Changing a nanobody one residue at a time against an Immunity 53 family protein

The target, an Immunity 53 family protein from Fibrella (possibly a single domain of it): MNELQSTLQWISDWFKVNCDGDWEHENQIMIQTISNPGWLLTVDLSDTTLENIEREETFDNSETDWYFYTISEKKFTGSGDLSKLPSLLYAFQENALLSQE

The starting nanobody, 124 residues long: QVQLQESGGGLVQAGGSLRLSCAASEHLSNTILNGWFRQAPGKEREFVAAISTITGSTYYADSVKGRFTISRDNAKRTQYLQMSSLKPEDTAVYYCAAISLGGYVSDGTTSHYWGQGTQVTVSS

Structure prediction before any mutation:
């Protein structure tokens, strides 16, 4: 299984672990395009073990080579150019793995 | 089985510097993070620093930000922790780690590979 496939499986399992019959009705993972053009990834973290993470990271090399994200107020919010959706997913996973250590 | 081996520990005066190295005996596929943890006597193991094997992003515990730097060799089998401005509170056994999805099963857990540890002692 390649790295992206493994990350997507991990994210699915992470979401499943947080489901309790109620949580999944109020909390979402959203992926959408934005007008830059680019990607937006948001993950609701309320009532998960990740809810207290505070972090930001910015990478900005050019109009076609950029991403940034913040984790604050119980939410991961990241955006990047059209090639950066995997990078945003990796960033979410990496922060989650480190917080569980 | 993969083995991680730390080196570079020792005794240093407060304000001094040390560089820790961690070598892997073989390549670990699906490793997400390489990192360092430490454990002082009578305390629980705590996170120190990590670096993404995918993006190169770095992560630091608040207690070491600005003083410690993690990096990886281009060969991708050795990682380093440069420690500067050392304090007596940094005294601990330092463990290198690799966090991998290689043993992944059904519940989102990961495989952790640990070194044997190297002692760092900072005298006042």
């Amino acid at each position: 299984m390649n790295e992206l496939q493994s990350t997507l499986q991990w994210i699915s399992d992470w979401f499943k672990v947080n489901c309790d019959g109620d949580w999944e009705h109020e909390n979402q993972i959203m992926i959408q395009t934005i007008s830059n053009p680019g990607w937006l990834l948001t993950v609701d973290l309320s009532d998960t073990t990740l809810e207290n993470i505070e972090r930001e990271e910015t990478f900005d090399n050019s109009e076609t080579d950029w991403y940034f994200y913040t984790i604050s107020e119980k939410k991961f919010t990241g955006s990047g150019d059209l090639s950066k959706l995997p990078s945003l997913l990796y960033a979410f996973q990496e922060n989650a793995l480190l917080s569980q250590e | 089985q993969v083995q991680l081996q730390e080196s570079g520990g020792g005794l240093v005066q407060a304000g001094g510097s040390l560089r820790l190295s961690c070598a892997a005996s073989e390549h670990l596929s699906n490793t997400i993070l390489n990192g360092w943890f430490r454990q002082a006597p009578g305390k629980e193991r705590e996170f120190v620093a990590a670096i993404s094997t995918i993006t190169g992003s770095t992560y630091y515990a608040d207690s070491v930000k600005g003083r410690f730097t993690i990096s990886r060799d281009n060969a991708k089998r050795t990682q380093y922790l440069q420690m500067s401005s050392l304090k007596p509170e940094d005294t601990a056994v330092y463990y290198c780690a690799a966090i991998s999805l290689g043993g992944y099963v059904s519940d989102g857990t990961t495989s952790h590979y640990w070194g044997q540890g190297t002692q760092v002692t900072v005298s006042s």

The site was mostly helical, centered on target Y90, E94, L97 and L98, with R55 and E57 on a neighboring strand and E101 in a loop. The nanobody met it with all three CDRs and some framework. Numbering is sequential along each chain, with no antibody scheme. All structures and outcomes here were predicted by computer, and none was measured. Each variant was compared with the reference, meaning the best design up to that point.

In the I99->Q variant, predicted recognition of the target was far poorer. Binder I99, in CDR3, had packed against target E101, and with glutamine no reliable bound pose emerged. A polar amide may have been a poor substitute for a branched hydrocarbon there.

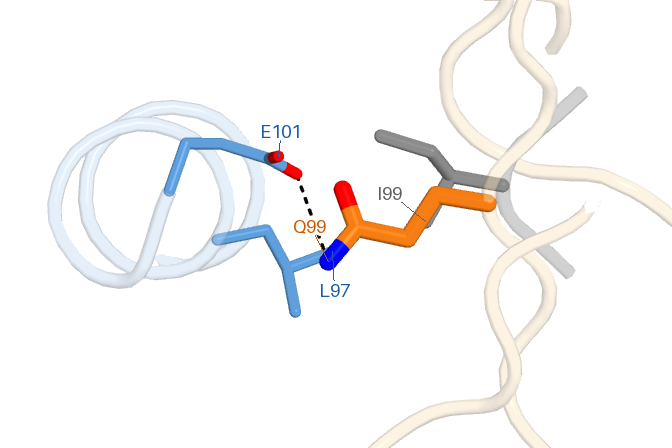
I99->Q near target L97 and E101, with the old side chain gray, the new one orange and target residues blue. These views use one predicted model apiece and draw its polar contacts as dashes; the text counts only contacts that most of the models share.

In simulations of the complex, the Y59->M variant was predicted to bind much less favorably than the reference. This CDR2 tyrosine had lain against target R55, E94 and L98 and hydrogen-bonded to E94. Methionine left the pose uncertain, perhaps because a thin, flexible chain could not replace a broad ring.

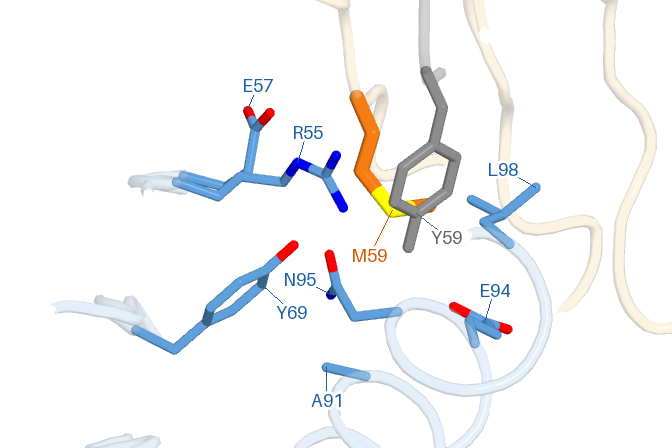
Y59->M among target R55, E94, L98 and their neighbors.

The L33->F variant showed sharply reduced predicted binding. Binder L33, in CDR1, had packed on target E94 and L98. Phenylalanine is also hydrophobic, but it gave no dependable complex, suggesting that its larger, rigid ring did not fit.

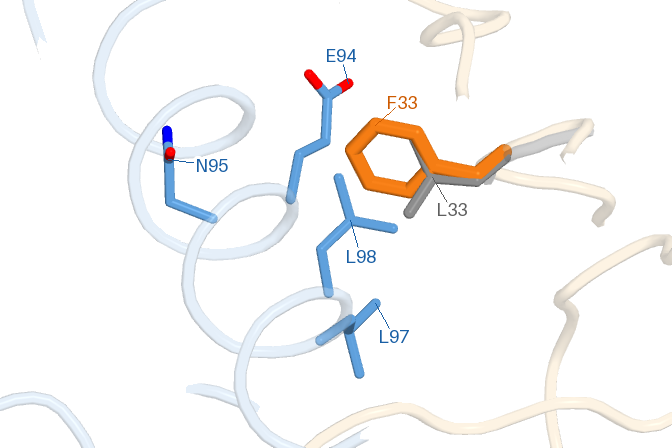
L33->F laid onto the earlier pose, with target E94, N95, L97 and L98.

Modelled engagement of the target by the A50->V variant fell steeply. The methyl of A50, in CDR2, had rested on target L98, and the variant could not be placed with confidence. The two surfaces were probably too close to admit a branched side chain.

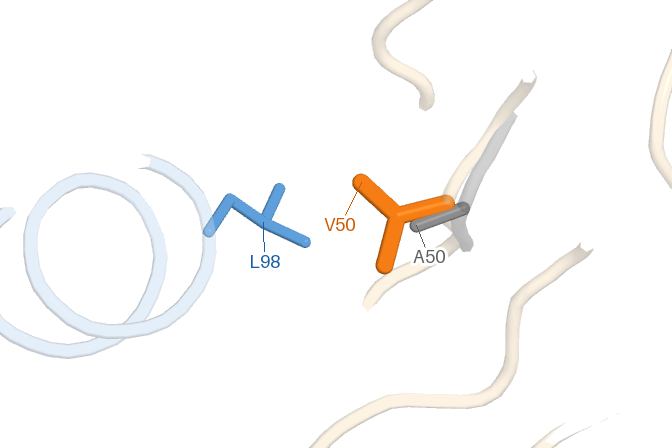
A50->V laid onto the earlier pose, beside target L98.

L101->P was predicted to favor complex formation. The CDR3 leucine had packed on target S6, whereas proline lay against W10 and L97, more natural partners for a nonpolar side chain. Binder I32 also picked up target Q93, while binder I99 lost its contact with target E101. A more compact residue may have let the loop settle differently. This variant became the reference.

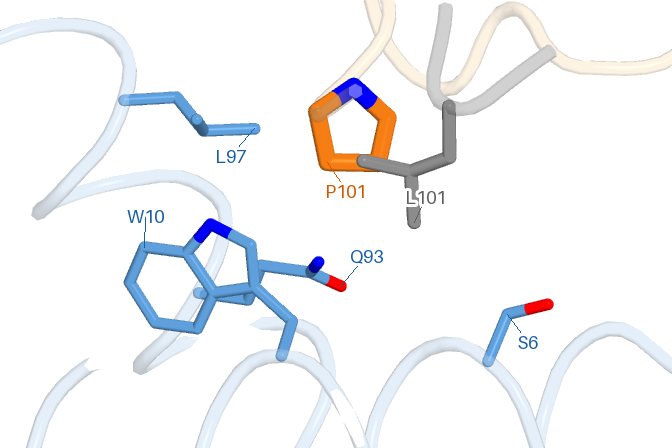
L101->P with target S6, W10, Q93 and L97.

The V105->I variant was predicted to bind about as well as the reference. Binder V105, in CDR3, had no consistent contact with the target, and isoleucine only grazed target D13. An extra carbon at the rim apparently added little, and valine stayed.

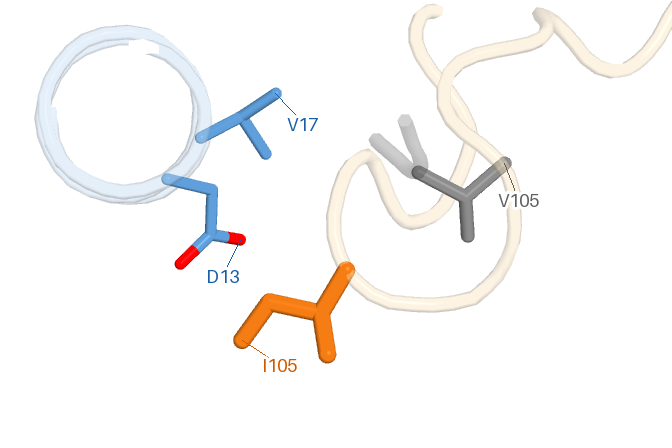
V105->I near target D13 and V17.

In the S57->D variant, computed recognition of the target was much poorer. In the reference, this CDR2 serine hydrogen-bonded to target E57 and Y67. Aspartate yielded no trustworthy pose, plausibly because it replaced a hydroxyl donor with a negative charge right beside a glutamate.

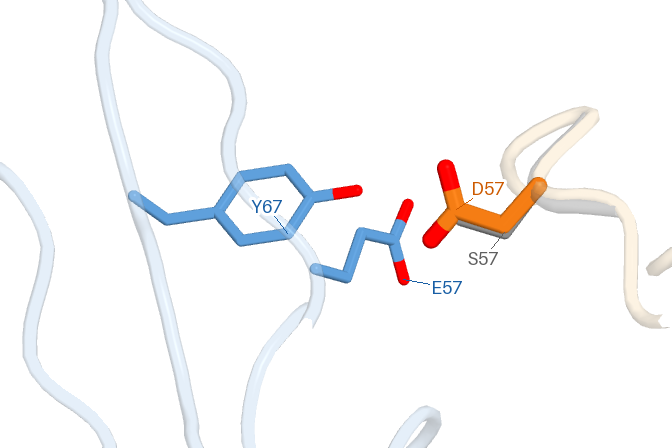
S57->D laid onto the earlier pose, with target E57 and Y67.

In simulations, the Y59->G variant bound far less favorably than the reference. Glycine removed the whole side chain that had covered target R55, E94 and L98, and no convincing complex formed. As with methionine, the missing ring was a likely cause, and glycine may also have loosened the backbone.

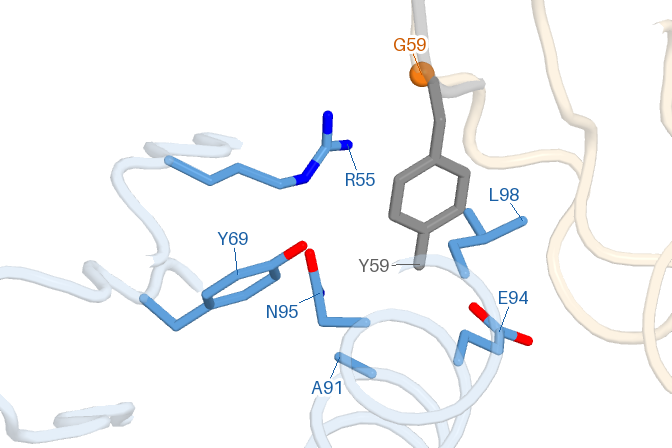
Y59->G laid onto the earlier pose, with target R55, E94, L98 and nearby residues.

The I32->Y variant showed greatly reduced binding in the model. Binder I32, in CDR1, had packed against target Q93 and L97. With tyrosine the binding pose was unresolved, so I suspect the long aromatic side chain was too bulky against that helix.

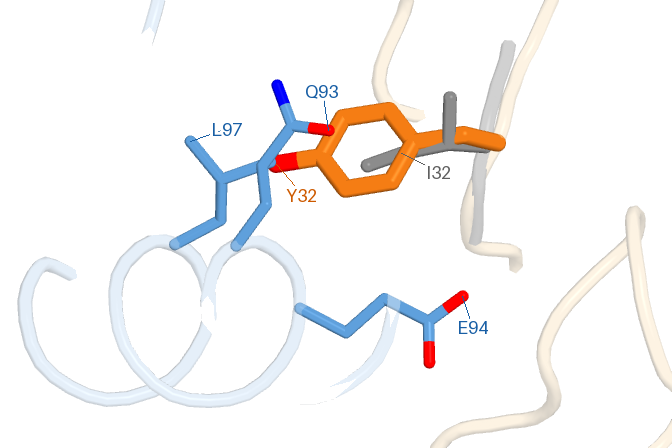
I32->Y laid onto the earlier pose, with target Q93, E94 and L97.

Predicted engagement of the target by the T55->I variant intensified. The CDR2 threonine had only brushed target S87 and E94, while isoleucine packed against both, as well as Y90 and A91. Elsewhere, binder I32 gained target E94 and binder T110 gained target L97. Isoleucine kept threonine's branching but offered more nonpolar surface, which probably suited the tyrosine ring and alanine methyl. The change was carried forward alongside P101.

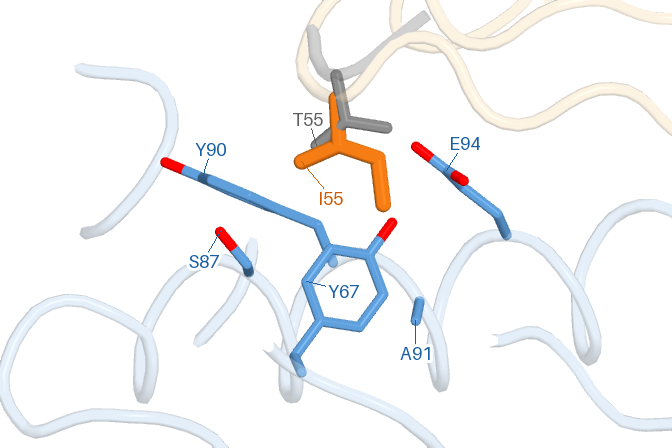
T55->I with target Y67, S87, Y90, A91 and E94.

Y59->H was expected to disfavor complex formation, and by a wide margin. Histidine still packed on target R55 and L98 and added a hydrogen bond to R55, but it lost both the packing and the bond to E94. Binder S57 also switched its hydrogen bond from target E57 to E94. The smaller, more polar ring seemed to fill this space poorly.

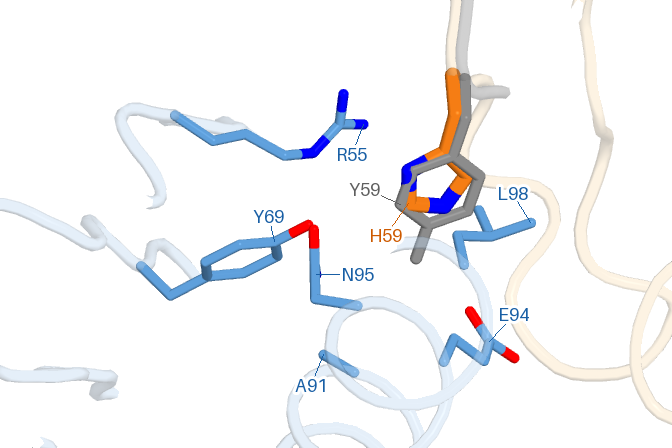
Y59->H among target R55, E94, L98 and surrounding residues.

The S57->T variant was predicted to bind less avidly than the reference. Threonine kept the hydrogen bond to target Y67 but merely packed against target E57, where serine had hydrogen-bonded. Its extra methyl may have turned the hydroxyl away from the carboxylate.

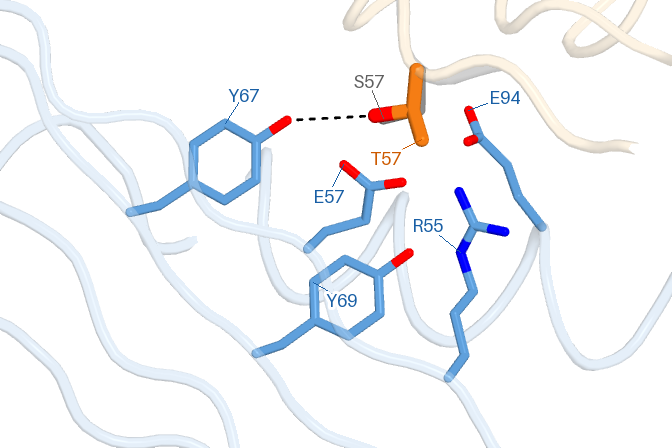
S57->T with target R55, E57, Y67, Y69 and E94.

In the I54->R variant, predicted recognition of the target was better. In the reference, this CDR2 isoleucine packed only on target Y90. Arginine packed on E3, Y90 and E94, formed salt bridges with both glutamates, and hydrogen-bonded to T7, Q93 and the Y90 backbone. A long chain with a positive tip was a good match for an aromatic surface flanked by acids. That apparently outweighed binder I32 losing target Q93 and E94, and binder I55 losing E94. R54 joined I55 and P101 in the reference.

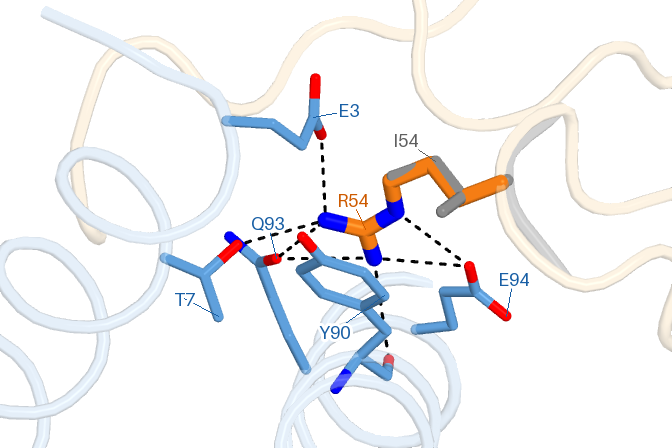
I54->R with target E3, T7, Y90, Q93 and E94.

In the simulated complex, the S52->H variant bound much less favorably than the reference. Binder S52, in CDR2, had hydrogen-bonded to target E94. Histidine can donate such a bond too, but no credible pose was found, presumably because its ring needed more room than a hydroxyl.

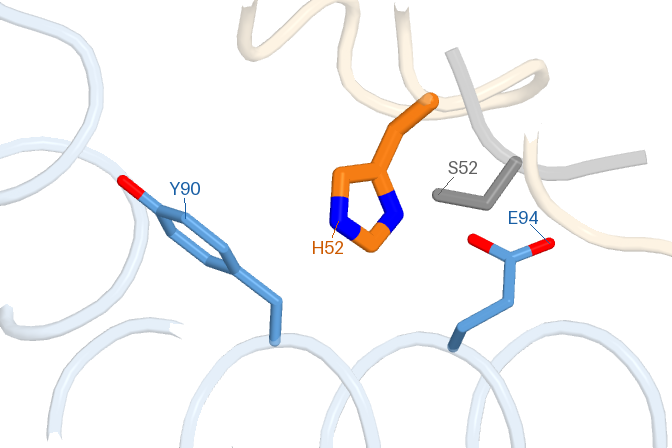
S52->H beside target Y90 and E94.

The P101->A variant showed essentially unchanged predicted binding. Proline had packed on target L97, while alanine made only glancing contact with W10, Q93 and L97, and binder I32 regained target E94. This suggested that the earlier gain owed more to shedding leucine's bulk than to proline's rigidity. Proline was retained.

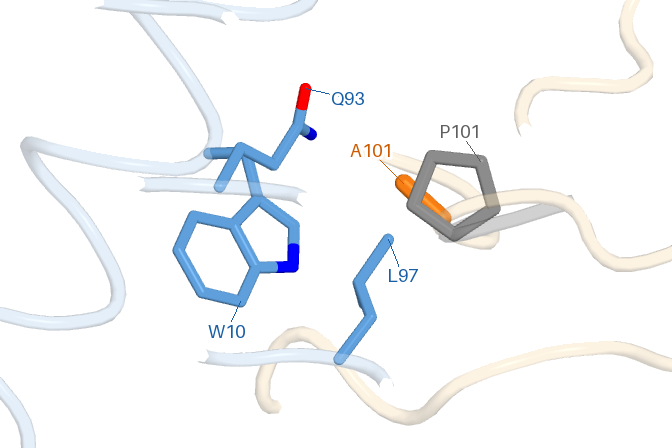
P101->A with target W10, Q93 and L97.

Computed engagement of the target by the Y59->F variant held about steady. Phenylalanine kept target R55 and L98, and traded the packing and hydrogen bond at E94 for packing on N95. Binder I32 and P101 also regained target Q93 and W10, respectively. Considering methionine, glycine and histidine as well, the six-membered aromatic ring seemed to matter more than the hydroxyl. The reference kept tyrosine.

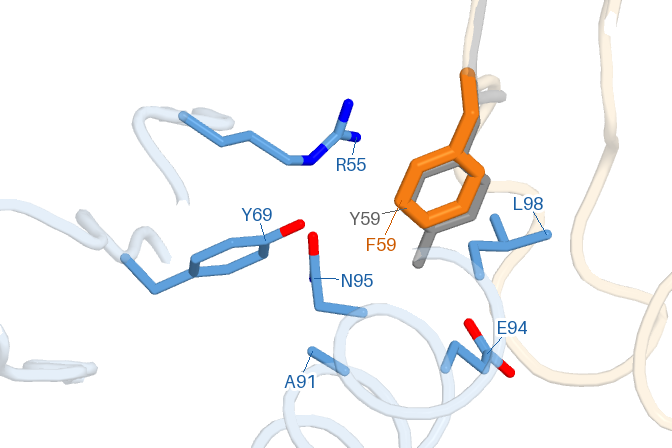
Y59->F with target R55, E94, N95, L98 and their neighbors.

R54->N disfavored complex formation in the model. Asparagine packed only on target Y90, giving up arginine's salt bridges and hydrogen bonds. Binder I32, I55 and P101 recovered contacts with target Q93, E94 and W10, respectively, but that did not compensate. Polarity alone seemed insufficient without arginine's reach and charge.

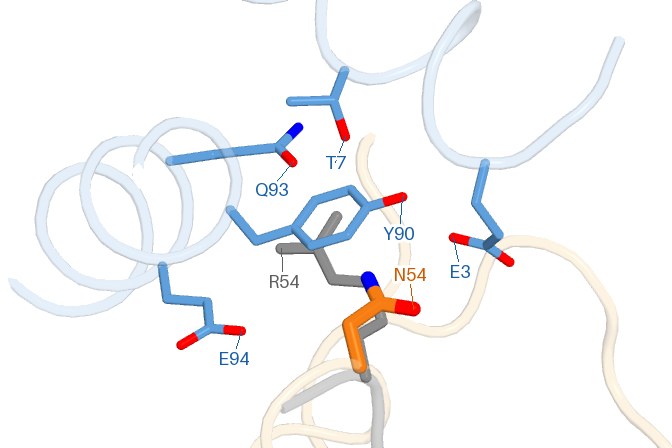
R54->N with target E3, T7, Y90, Q93 and E94.

The L33->V variant was predicted to bind less avidly than the reference. Valine still packed on target E94 and L98, but binder I32 lost target L97 and framework F47 lost target L98. The shorter side chain may have shifted the surrounding packing. With phenylalanine apparently too large, leucine looked the best fit of the three.

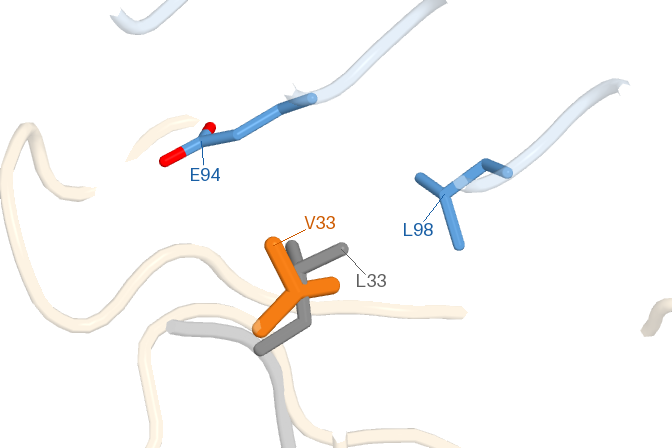
L33->V beside target E94 and L98.

The best design overall combined L101->P, T55->I and I54->R. It had a confidently modelled interface and was predicted to bind far better than the starting nanobody.

Its sequence: QVQLQESGGGLVQAGGSLRLSCAASEHLSNTILNGWFRQAPGKEREFVAAISTRIGSTYYADSVKGRFTISRDNAKRTQYLQMSSLKPEDTAVYYCAAISPGGYVSDGTTSHYWGQGTQVTVSS

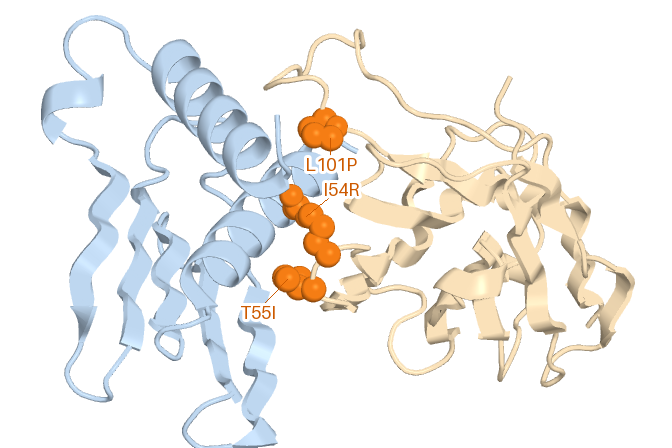
The whole final complex, with the target pale blue, the binder pale orange and side chains that differ from the start as orange spheres.

Taken together, the predictions favored a close fit along the target helix bearing Y90, E94, L97 and L98, with CDR2 supplying much of the interface. They favored arginine at binder 54 to reach target E3 and E94, a branched hydrophobe at 55 against target Y90 and A91, and tyrosine or phenylalanine at 59 over target R55 and L98. Serines suited binder 52 and 57, donating hydrogen bonds to target E94 and E57. Around target L97 and L98, the preference was for nonpolar side chains of the right size: isoleucine at binder 32, leucine at 33, alanine at 50, and proline or alanine at 101.

In the final model, binder Y104 also covered target W10, D13, W14 and V17, binder F47 packed on target L98, and binder F37 and H112 met target E101, though none of these positions was varied. The predictions argued against extra bulk at binder 32, 33, 50 and 52, valine at 33, asparagine at 54, aspartate or threonine at 57, losing the six-membered ring at 59, and glutamine in place of I99.